Recognition of a mixed polar and nonpolar site on Peptidase M4

A surface that mixes charged and nonpolar groups poses a double problem: a binder must cover the hydrocarbon while replacing the hydrogen bonds that buried polar groups once made with water. The target here, Peptidase M4 from Burkholderiales, presents such a surface across helix, strands and loops. The binder is an antibody Fv. Structures and binding changes alike are computed predictions, not laboratory measurements.

Target sequence: MKILRLLLMSVLLASAAGGLRADDDDQHDRARAAMAAGQIKPLGEILYQVEQRYMGRVVKTELERDNEIWIYELKLLPPNGRVYKLKINAQTGRIIGSKGQVQEKR

Starting antibody: VH: QVQLVQSGAEVKKPGASVKVSCKASGYLSKKDTINWVRQAPGQGLEWMGDILMDAGVTQYDKKFQGRVTMTRDTSISTAYMELSRLRSDDTAVYYCARGNHGSLYSVGFDVWGQGTTVTVSS VL: DIQMTQSPSFLSASVGDRVTITCRASQGIRKHLAWYQQKPEKAPKRLIYAASKLASGVPSRFSGSGSGTEFTLTISSLQPEDFATYYCQQLKWVTLTFGQGTKLEIK

Predicted structure:
Amino acid sequence: MKILRLLLMSVLLASAAGGLRADDDDQHDRARAAMAAGQIKPLGEILYQVEQRYMGRVVKTELERDNEIWIYELKLLPPNGRVYKLKINAQTGRIIGSKGQVQEKR
Amino acid sequence: QVQLVQSGAEVKKPGASVKVSCKASGYLSKKDTINWVRQAPGQGLEWMGDILMDAGVTQYDKKFQGRVTMTRDTSISTAYMELSRLRSDDTAVYYCARGNHGSLYSVGFDVWGQGTTVTVSS
Amino acid sequence: DIQMTQSPSFLSASVGDRVTITCRASQGIRKHLAWYQQKPEKAPKRLIYAASKLASGVPSRFSGSGSGTEFTLTISSLQPEDFATYYCQQLKWVTLTFGQGTKLEIK
Repeated sequence: MKILRLLLMSVLLASAAGGLRADDDDQHDRARAAMAAGQIKPLGEILYQVEQRYMGRVVKTELERDNEIWIYELKLLPPNGRVYKLKINAQTGRIIGSKGQVQEKR
Repeated sequence: QVQLVQSGAEVKKPGASVKVSCKASGYLSKKDTINWVRQAPGQGLEWMGDILMDAGVTQYDKKFQGRVTMTRDTSISTAYMELSRLRSDDTAVYYCARGNHGSLYSVGFDVWGQGTTVTVSS
Repeated sequence: DIQMTQSPSFLSASVGDRVTITCRASQGIRKHLAWYQQKPEKAPKRLIYAASKLASGVPSRFSGSGSGTEFTLTISSLQPEDFATYYCQQLKWVTLTFGQGTKLEIK
């Protein structure tokens, strides 16, 4: 049941400022508002689409904000063990960045 | 402001590969993509895939998965599209076009290259 | 897997006419749609993005509307330079499919 692990949304701390509880709470409130307004795609939809095209199991998810864009950051564990990350525009579902060796399925 | 200039026309035999280049002049933002779109004679536009220029991440249409490879060289702001195992029905004009994955809505392709004619014939 | 169907495929009109081209998506795409104009032997040119936003440098006689599955491109008063082929494009995740095109010719 992949959806059950998706009920918890992580909000990345807003950068190097670090440790600001008020910033963290603001991001959670903004994320809930954006989801309720239909502005961002549900994580389950994003995970389904990613797992269809990219190698590996998604082992961590975070929802963050950059500028005016909501971003899902996904950590994938492929069969060869080399973890990589995808950054996805949560409003459109388009990939906007990555870290590590991205492994696309055939 | 930004211009896309493509490599010249190519004539290939069936079974060969072709690699088309697309050089961007001007600044590309971190979330800019280069998309590849082809158009067979007398036909419509067909999206093949894209590459995120900063990260090198690609997405391909399933029709071309396994035959297309998109790469880039960030030091010269150039994207490449290579199509292998060419068939006569791969004869088309191949365009590169700039997109951006960072907007609230996908904004489409605001800058297009001039096109590269690829002819596949025996 | 989103199919885009343009209507009509072919349109004949006179200078000064009001022209409407429609585009229908096989499933909802919100406002993730662009319109392009292509003249013979030329690359396409973006006219409209986000369903209704006019691209820079595009004359105000062009307008776009719609959301979800039905979209319209309108040319309020056709000019000689507007005779071209028009394409819609959906911009939802994974595939960025084009409509089959609408060729607009002089009557």

Numbering runs sequentially along each chain, not by an antibody scheme. Binder residues are labelled heavy or light, and unlabelled residues belong to the target. Each mutant is made from and compared with the current lead, initially the starting antibody.

With heavy Asp50 to Gln and light Val94 to Tyr, predicted binding is far weaker than in the current lead. Heavy Asp50 forms a salt bridge with target Arg94, and light Val94 rests against Arg53. Lost charge pairing or added bulk could be responsible, but the mutant cannot be placed reliably on the target.

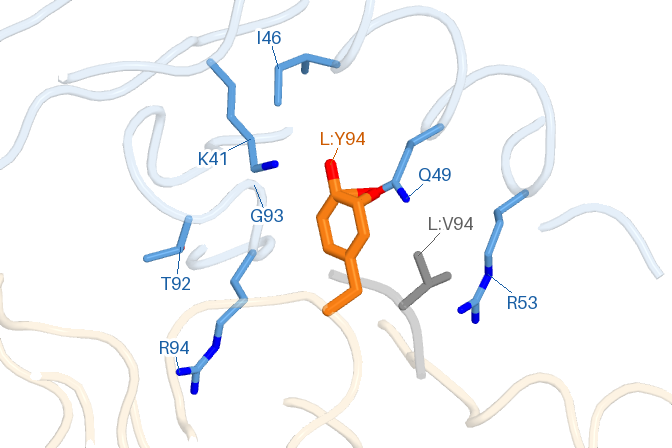
Light Val94 to Tyr near target Gln49, Arg53 and Arg94, with the old side chain gray, the new one orange and target residues blue. The close-ups each come from a single predicted structure, whose polar contacts are dashed; the text follows the consensus of the predictions, so the two can differ.

The mutant combining heavy Ser106 to Tyr with light Arg30 to Tyr, Trp93 to Arg and Val94 to Asp is predicted to bind far less tightly. Light Trp93 and Val94 lie against the helical residues Gln49 and Arg53, and charged replacements may suit that packing poorly. The new contacts are uncertain.

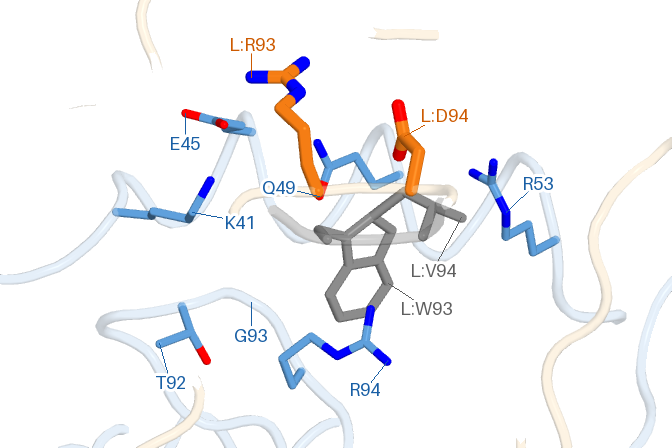
Light Trp93 to Arg and Val94 to Asp, overlaid on the lead's pose, near target Gln49 and Arg53.

After heavy Leu52 to His, Ser103 to Asp and Ser106 to Asp, with light Arg30 to His, modelled binding falls sharply. No dependable arrangement emerges. In the lead, heavy Leu52 meets Ile96, a nonpolar pairing that histidine might disturb, and the two new carboxylates may be costly to strip of water.

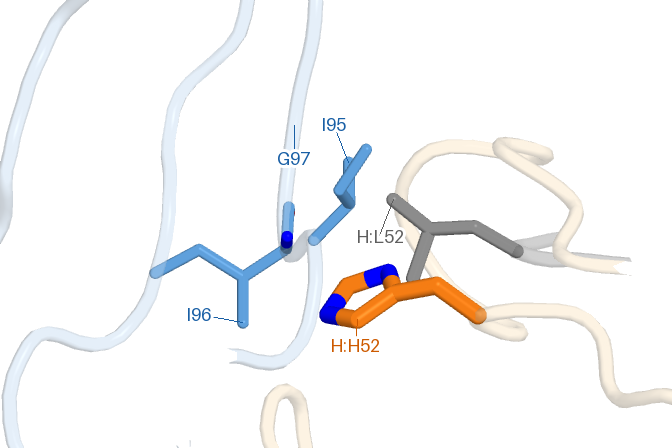
Heavy Leu52 to His beside target Ile95, Ile96 and Gly97.

Incorporating heavy His101 to Glu is expected to reduce affinity. This histidine, in the third heavy-chain binding loop, lies along Arg94 and hydrogen-bonds to it and to the Ile95 backbone, with a further backbone hydrogen bond to Asn89. Glutamate seems a natural partner for arginine, but its position is unresolved, and the contacts leave the loss unexplained.

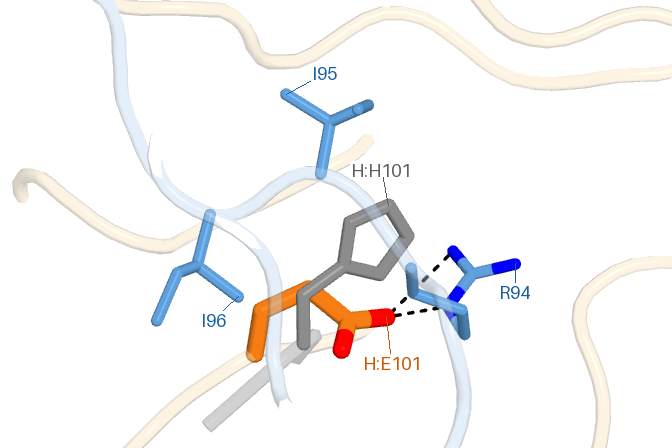
Heavy His101 to Glu beside target Arg94, Ile95 and Ile96.

For heavy His101 to Thr, Gly102 to Leu and Ser103 to Gln, with light Leu96 to Trp, the prediction is a large loss of affinity. Heavy His101 and light Leu96 both contact Arg94, so two of its neighbors change shape at once. Crowding is plausible, though there is no trustworthy geometry to confirm it.

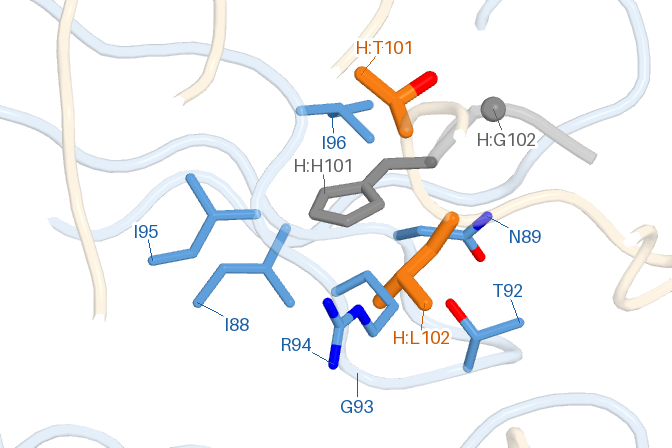
Heavy His101 to Thr and Gly102 to Leu, overlaid on the lead's pose, near target Asn89, Arg94 and Ile96.

Changing heavy Asp50, Gly102 and Ser103 each to Gln, with light Arg30 to Asn, makes predicted binding worse. Glutamine cannot reproduce the salt bridge to Arg94, and it adds bulk where heavy Gly102 only brushes Ile69, Asn89 and Ile96. Either could matter, but the mutant's orientation is uncertain.

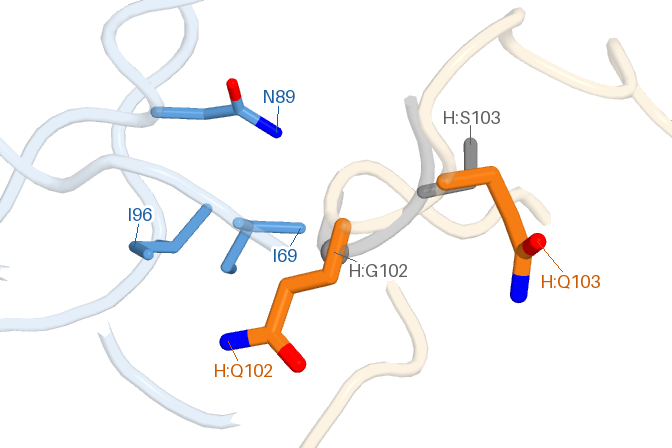
Heavy Gly102 to Gln and Ser103 to Gln near target Ile69, Asn89 and Ile96.

In the heavy Ala55 to Ser mutant, the computed association is weaker than in the current lead. The alanine only grazes Ser98, and the serine cannot be located with confidence. So slight a contact does not explain the cost of one hydroxyl group.

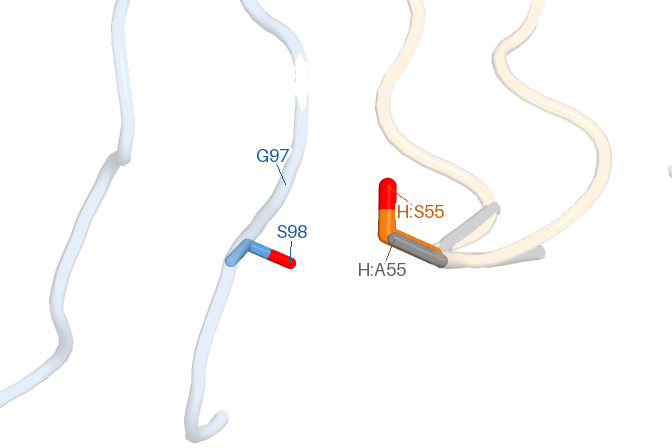
Heavy Ala55 to Ser, overlaid on the lead's pose, beside target Gly97 and Ser98.

The mutant with heavy His101 to Glu and Ser103 to Gly, plus light Arg30 to Asn and Lys92 to Arg, is predicted to bind more tightly and becomes the current lead. Heavy Glu101 forms a salt bridge with Arg94 and contacts Ile96, while heavy Gly103 and light Asn30 give up hydrogen bonds to Asn89 and Gly38, respectively. Light Arg92 remains near the like-charged Lys41, but now rests against it, makes a backbone hydrogen bond with it and bonds to the Gln91 backbone. Light His32 gains contact with Gln91 as light Trp93 leaves Gln49. Since the glutamate alone is unfavorable, the gain appears to depend on its companions.

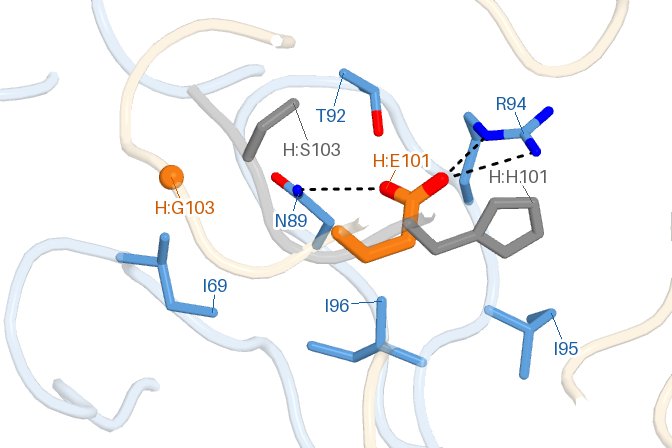
Heavy His101 to Glu and Ser103 to Gly near target Asn89, Arg94 and Ile96.

After heavy Leu104 to Pro, modelled binding is essentially unchanged, and the lead stands. Leucine's contact with Gln91 gives way to proline's contact with Glu68, apparently an even exchange.

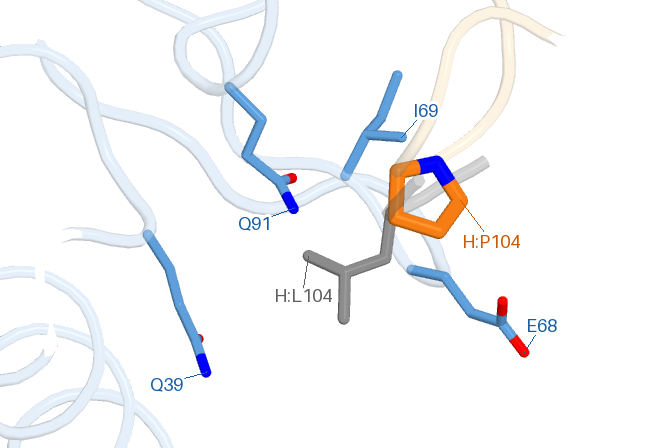
Heavy Leu104 to Pro near target Glu68, Ile69 and Gln91.

Introducing heavy Gly102 to Phe and Leu104 to Phe, with light His32 to Tyr and Leu91 to Thr, is expected to reduce affinity greatly. Heavy Leu104 and light His32 both lean on Gln91, and heavy Gly102 skims Ile69. Three larger aromatic side chains may not fit here, although the resulting complex is too uncertain to tell.

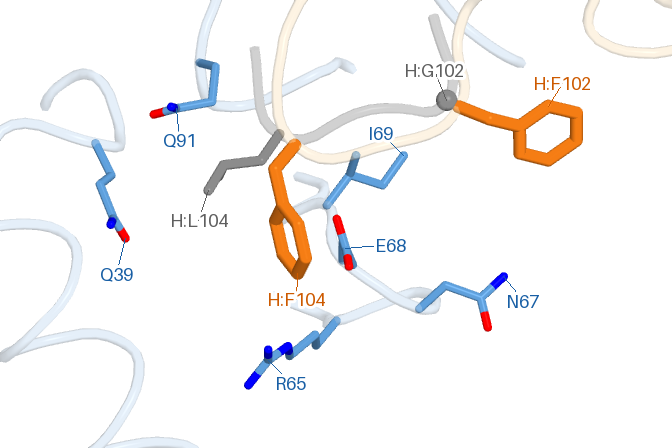
Heavy Gly102 to Phe and Leu104 to Phe, overlaid on the lead's pose, near target Glu68, Ile69 and Gln91.

For heavy Gly102 to Ala and Tyr105 to Leu, the forecast is a loss of affinity. The alanine makes only glancing contact with Asn67 and Ile69, and neither residue at heavy 105 engages the target steadily. Heavy Leu104 loses Gln91 while light Trp93 regains Gln49, suggesting an indirect effect through loop shape.

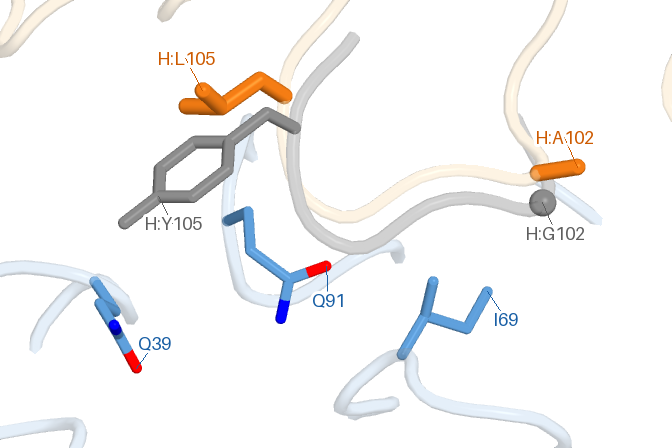
Heavy Gly102 to Ala and Tyr105 to Leu, with target Gln39, Ile69 and Gln91.

The mutation light Arg92 to Tyr makes predicted binding better, and it is carried forward. Tyrosine keeps the packing and backbone hydrogen bond with Lys41 without setting a positive charge beside it. Relief of repulsion is a likely reason, and an aromatic ring suits lysine's long side chain. The arginine's bond to Gln91 and the light His32 contact there disappear, while light Trp93 meets Gln49 and the framework residue heavy Gln65 bonds to the Lys105 backbone.

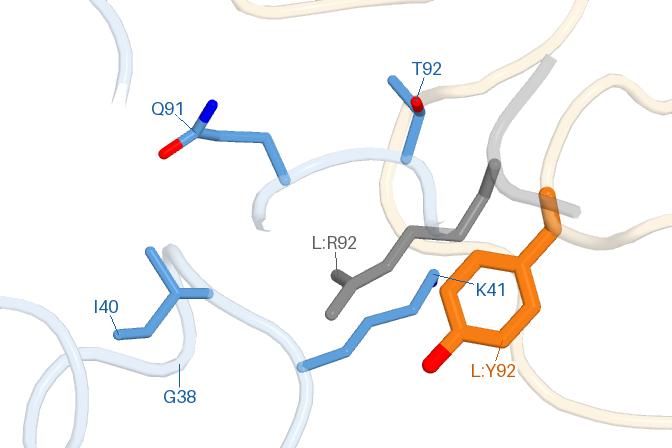
Light Arg92 to Tyr near target Lys41, Gln91 and Thr92.

With heavy Glu101 to Asn and Leu104 to Pro, the computed association is stronger, and this mutant becomes the current lead. Asparagine gives up the salt bridge but stays against Arg94, adding contact with Ile95 and a hydrogen bond to its backbone. Proline loosens the packing that leucine makes with Ile69 and Gln91, and light Tyr92 now touches and hydrogen-bonds to Glu45. Proline's neutral showing in an earlier lead points toward the asparagine, though the two are not separated here.

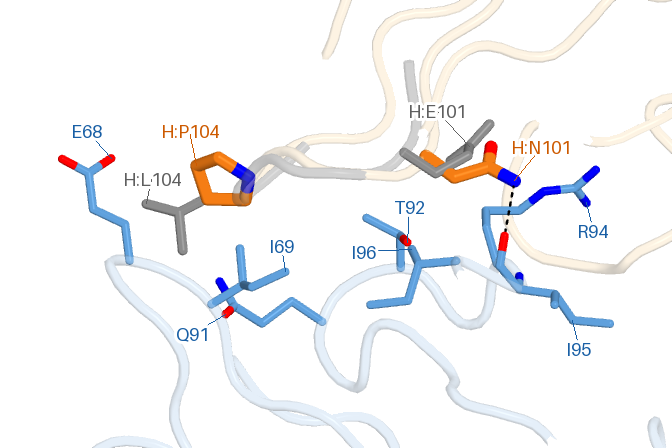
Heavy Glu101 to Asn and Leu104 to Pro near target Ile69, Gln91, Arg94 and Ile95.

The mutant carrying heavy Val57 to Tyr, Asn101 to Trp and Tyr105 to Ser, with light His32 to Gln, is predicted to bind far less tightly. The antibody shifts on the target. Heavy Tyr57 and Trp101 meet Ile96 instead of Ile95, light Gln32 bonds to Lys41, and heavy Thr58 loses its backbone hydrogen bond to Tyr54. The large rings may push the loops out of register, at a cost the new contacts do not repay.

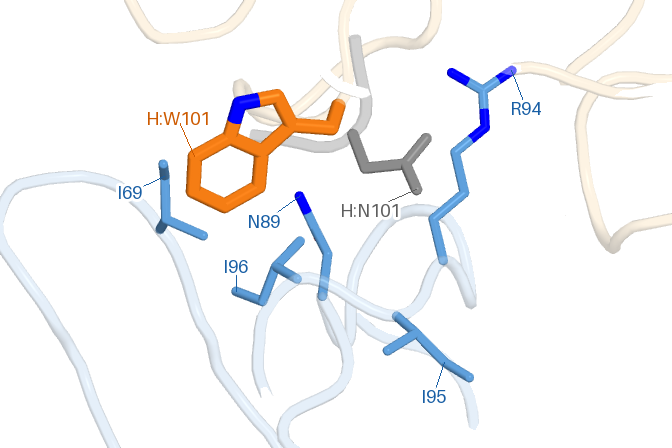
Heavy Asn101 to Trp among target Ile69, Asn89, Arg94, Ile95 and Ile96.

After heavy Lys31 to Phe, Asn101 to Asp and Gly103 to Ser, with light Tyr92 to Arg, modelled binding is reduced. Heavy positions 31 and 103 keep their contacts. Heavy Asp101 gains a salt bridge to Arg94 but loses Ile95, while light Arg92 pairs with Glu45 but again sets a positive charge by Lys41. The added ion pairs apparently do not cover these costs.

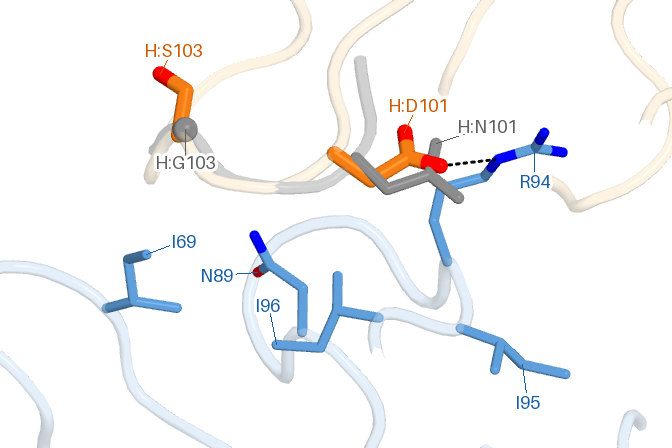
Heavy Asn101 to Asp and Gly103 to Ser near target Asn89, Arg94 and Ile95.

Incorporating heavy Val57 to Ile, Asn101 to Glu and Gly103 to Ser, with light Trp93 to Ser, is expected to lower affinity sharply. Heavy Glu101 trades the Ile95 hydrogen bond for a salt bridge to Arg94, and heavy Ile57 meets Ser98 in place of Tyr54. Light Ser93 no longer covers Gln49, and light Val94 loses Arg53, so a loosened hold on the helix may contribute.

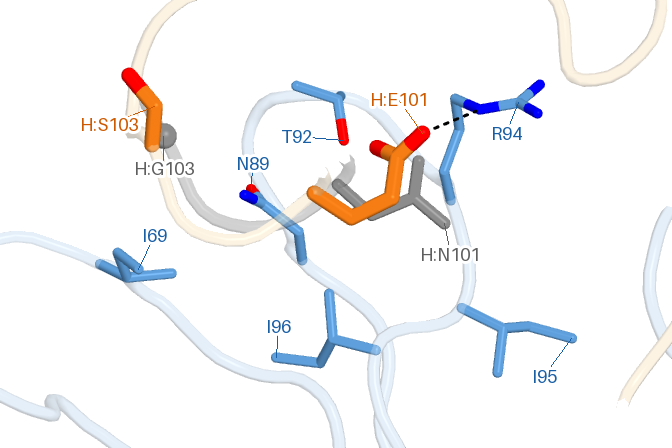
Heavy Asn101 to Glu and Gly103 to Ser near target Asn89, Arg94, Ile95 and Ile96.

The best design overall differs from the start by heavy His101 to Asn, Ser103 to Gly and Leu104 to Pro, and by light Arg30 to Asn and Lys92 to Tyr. Its interface is confidently modelled, and its predicted binding is far better than that of the starting antibody.

Final sequence: VH: QVQLVQSGAEVKKPGASVKVSCKASGYLSKKDTINWVRQAPGQGLEWMGDILMDAGVTQYDKKFQGRVTMTRDTSISTAYMELSRLRSDDTAVYYCARGNNGGPYSVGFDVWGQGTTVTVSS VL: DIQMTQSPSFLSASVGDRVTITCRASQGINKHLAWYQQKPEKAPKRLIYAASKLASGVPSRFSGSGSGTEFTLTISSLQPEDFATYYCQQLYWVTLTFGQGTKLEIK

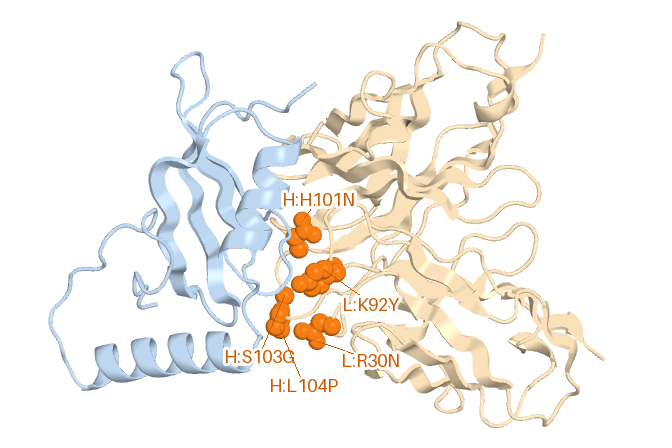
The final complex, with the target pale blue, the binder pale orange and side chains that differ from the start as orange spheres.

The predictions favor a binder that closely surrounds target Arg94, Ile95 and Ile96. Heavy Asp50 supplies the countercharge, while heavy Leu52, heavy Val57 and light Leu96 provide moderately sized aliphatic surfaces. At heavy 101 they lean toward a compact, neutral side chain that can hydrogen-bond to the Ile95 backbone, in a loop that makes backbone hydrogen bonds to Asn89. Heavy Thr58 holds Tyr54 and Glu104, and light Trp93 and Val94 cover the helix at Gln49 and Arg53. The clearest single gain comes from a neutral aromatic residue at light 92, beside Lys41.

The predictions disfavor positive charge at light 92 and serine at heavy 55. On the less direct evidence of combined mutations, they also disfavor replacing heavy Asp50, heavy Gly102 or light Trp93, and placing large rings at heavy 57 or 101. At this site, an extra salt bridge is no guarantee of better predicted binding.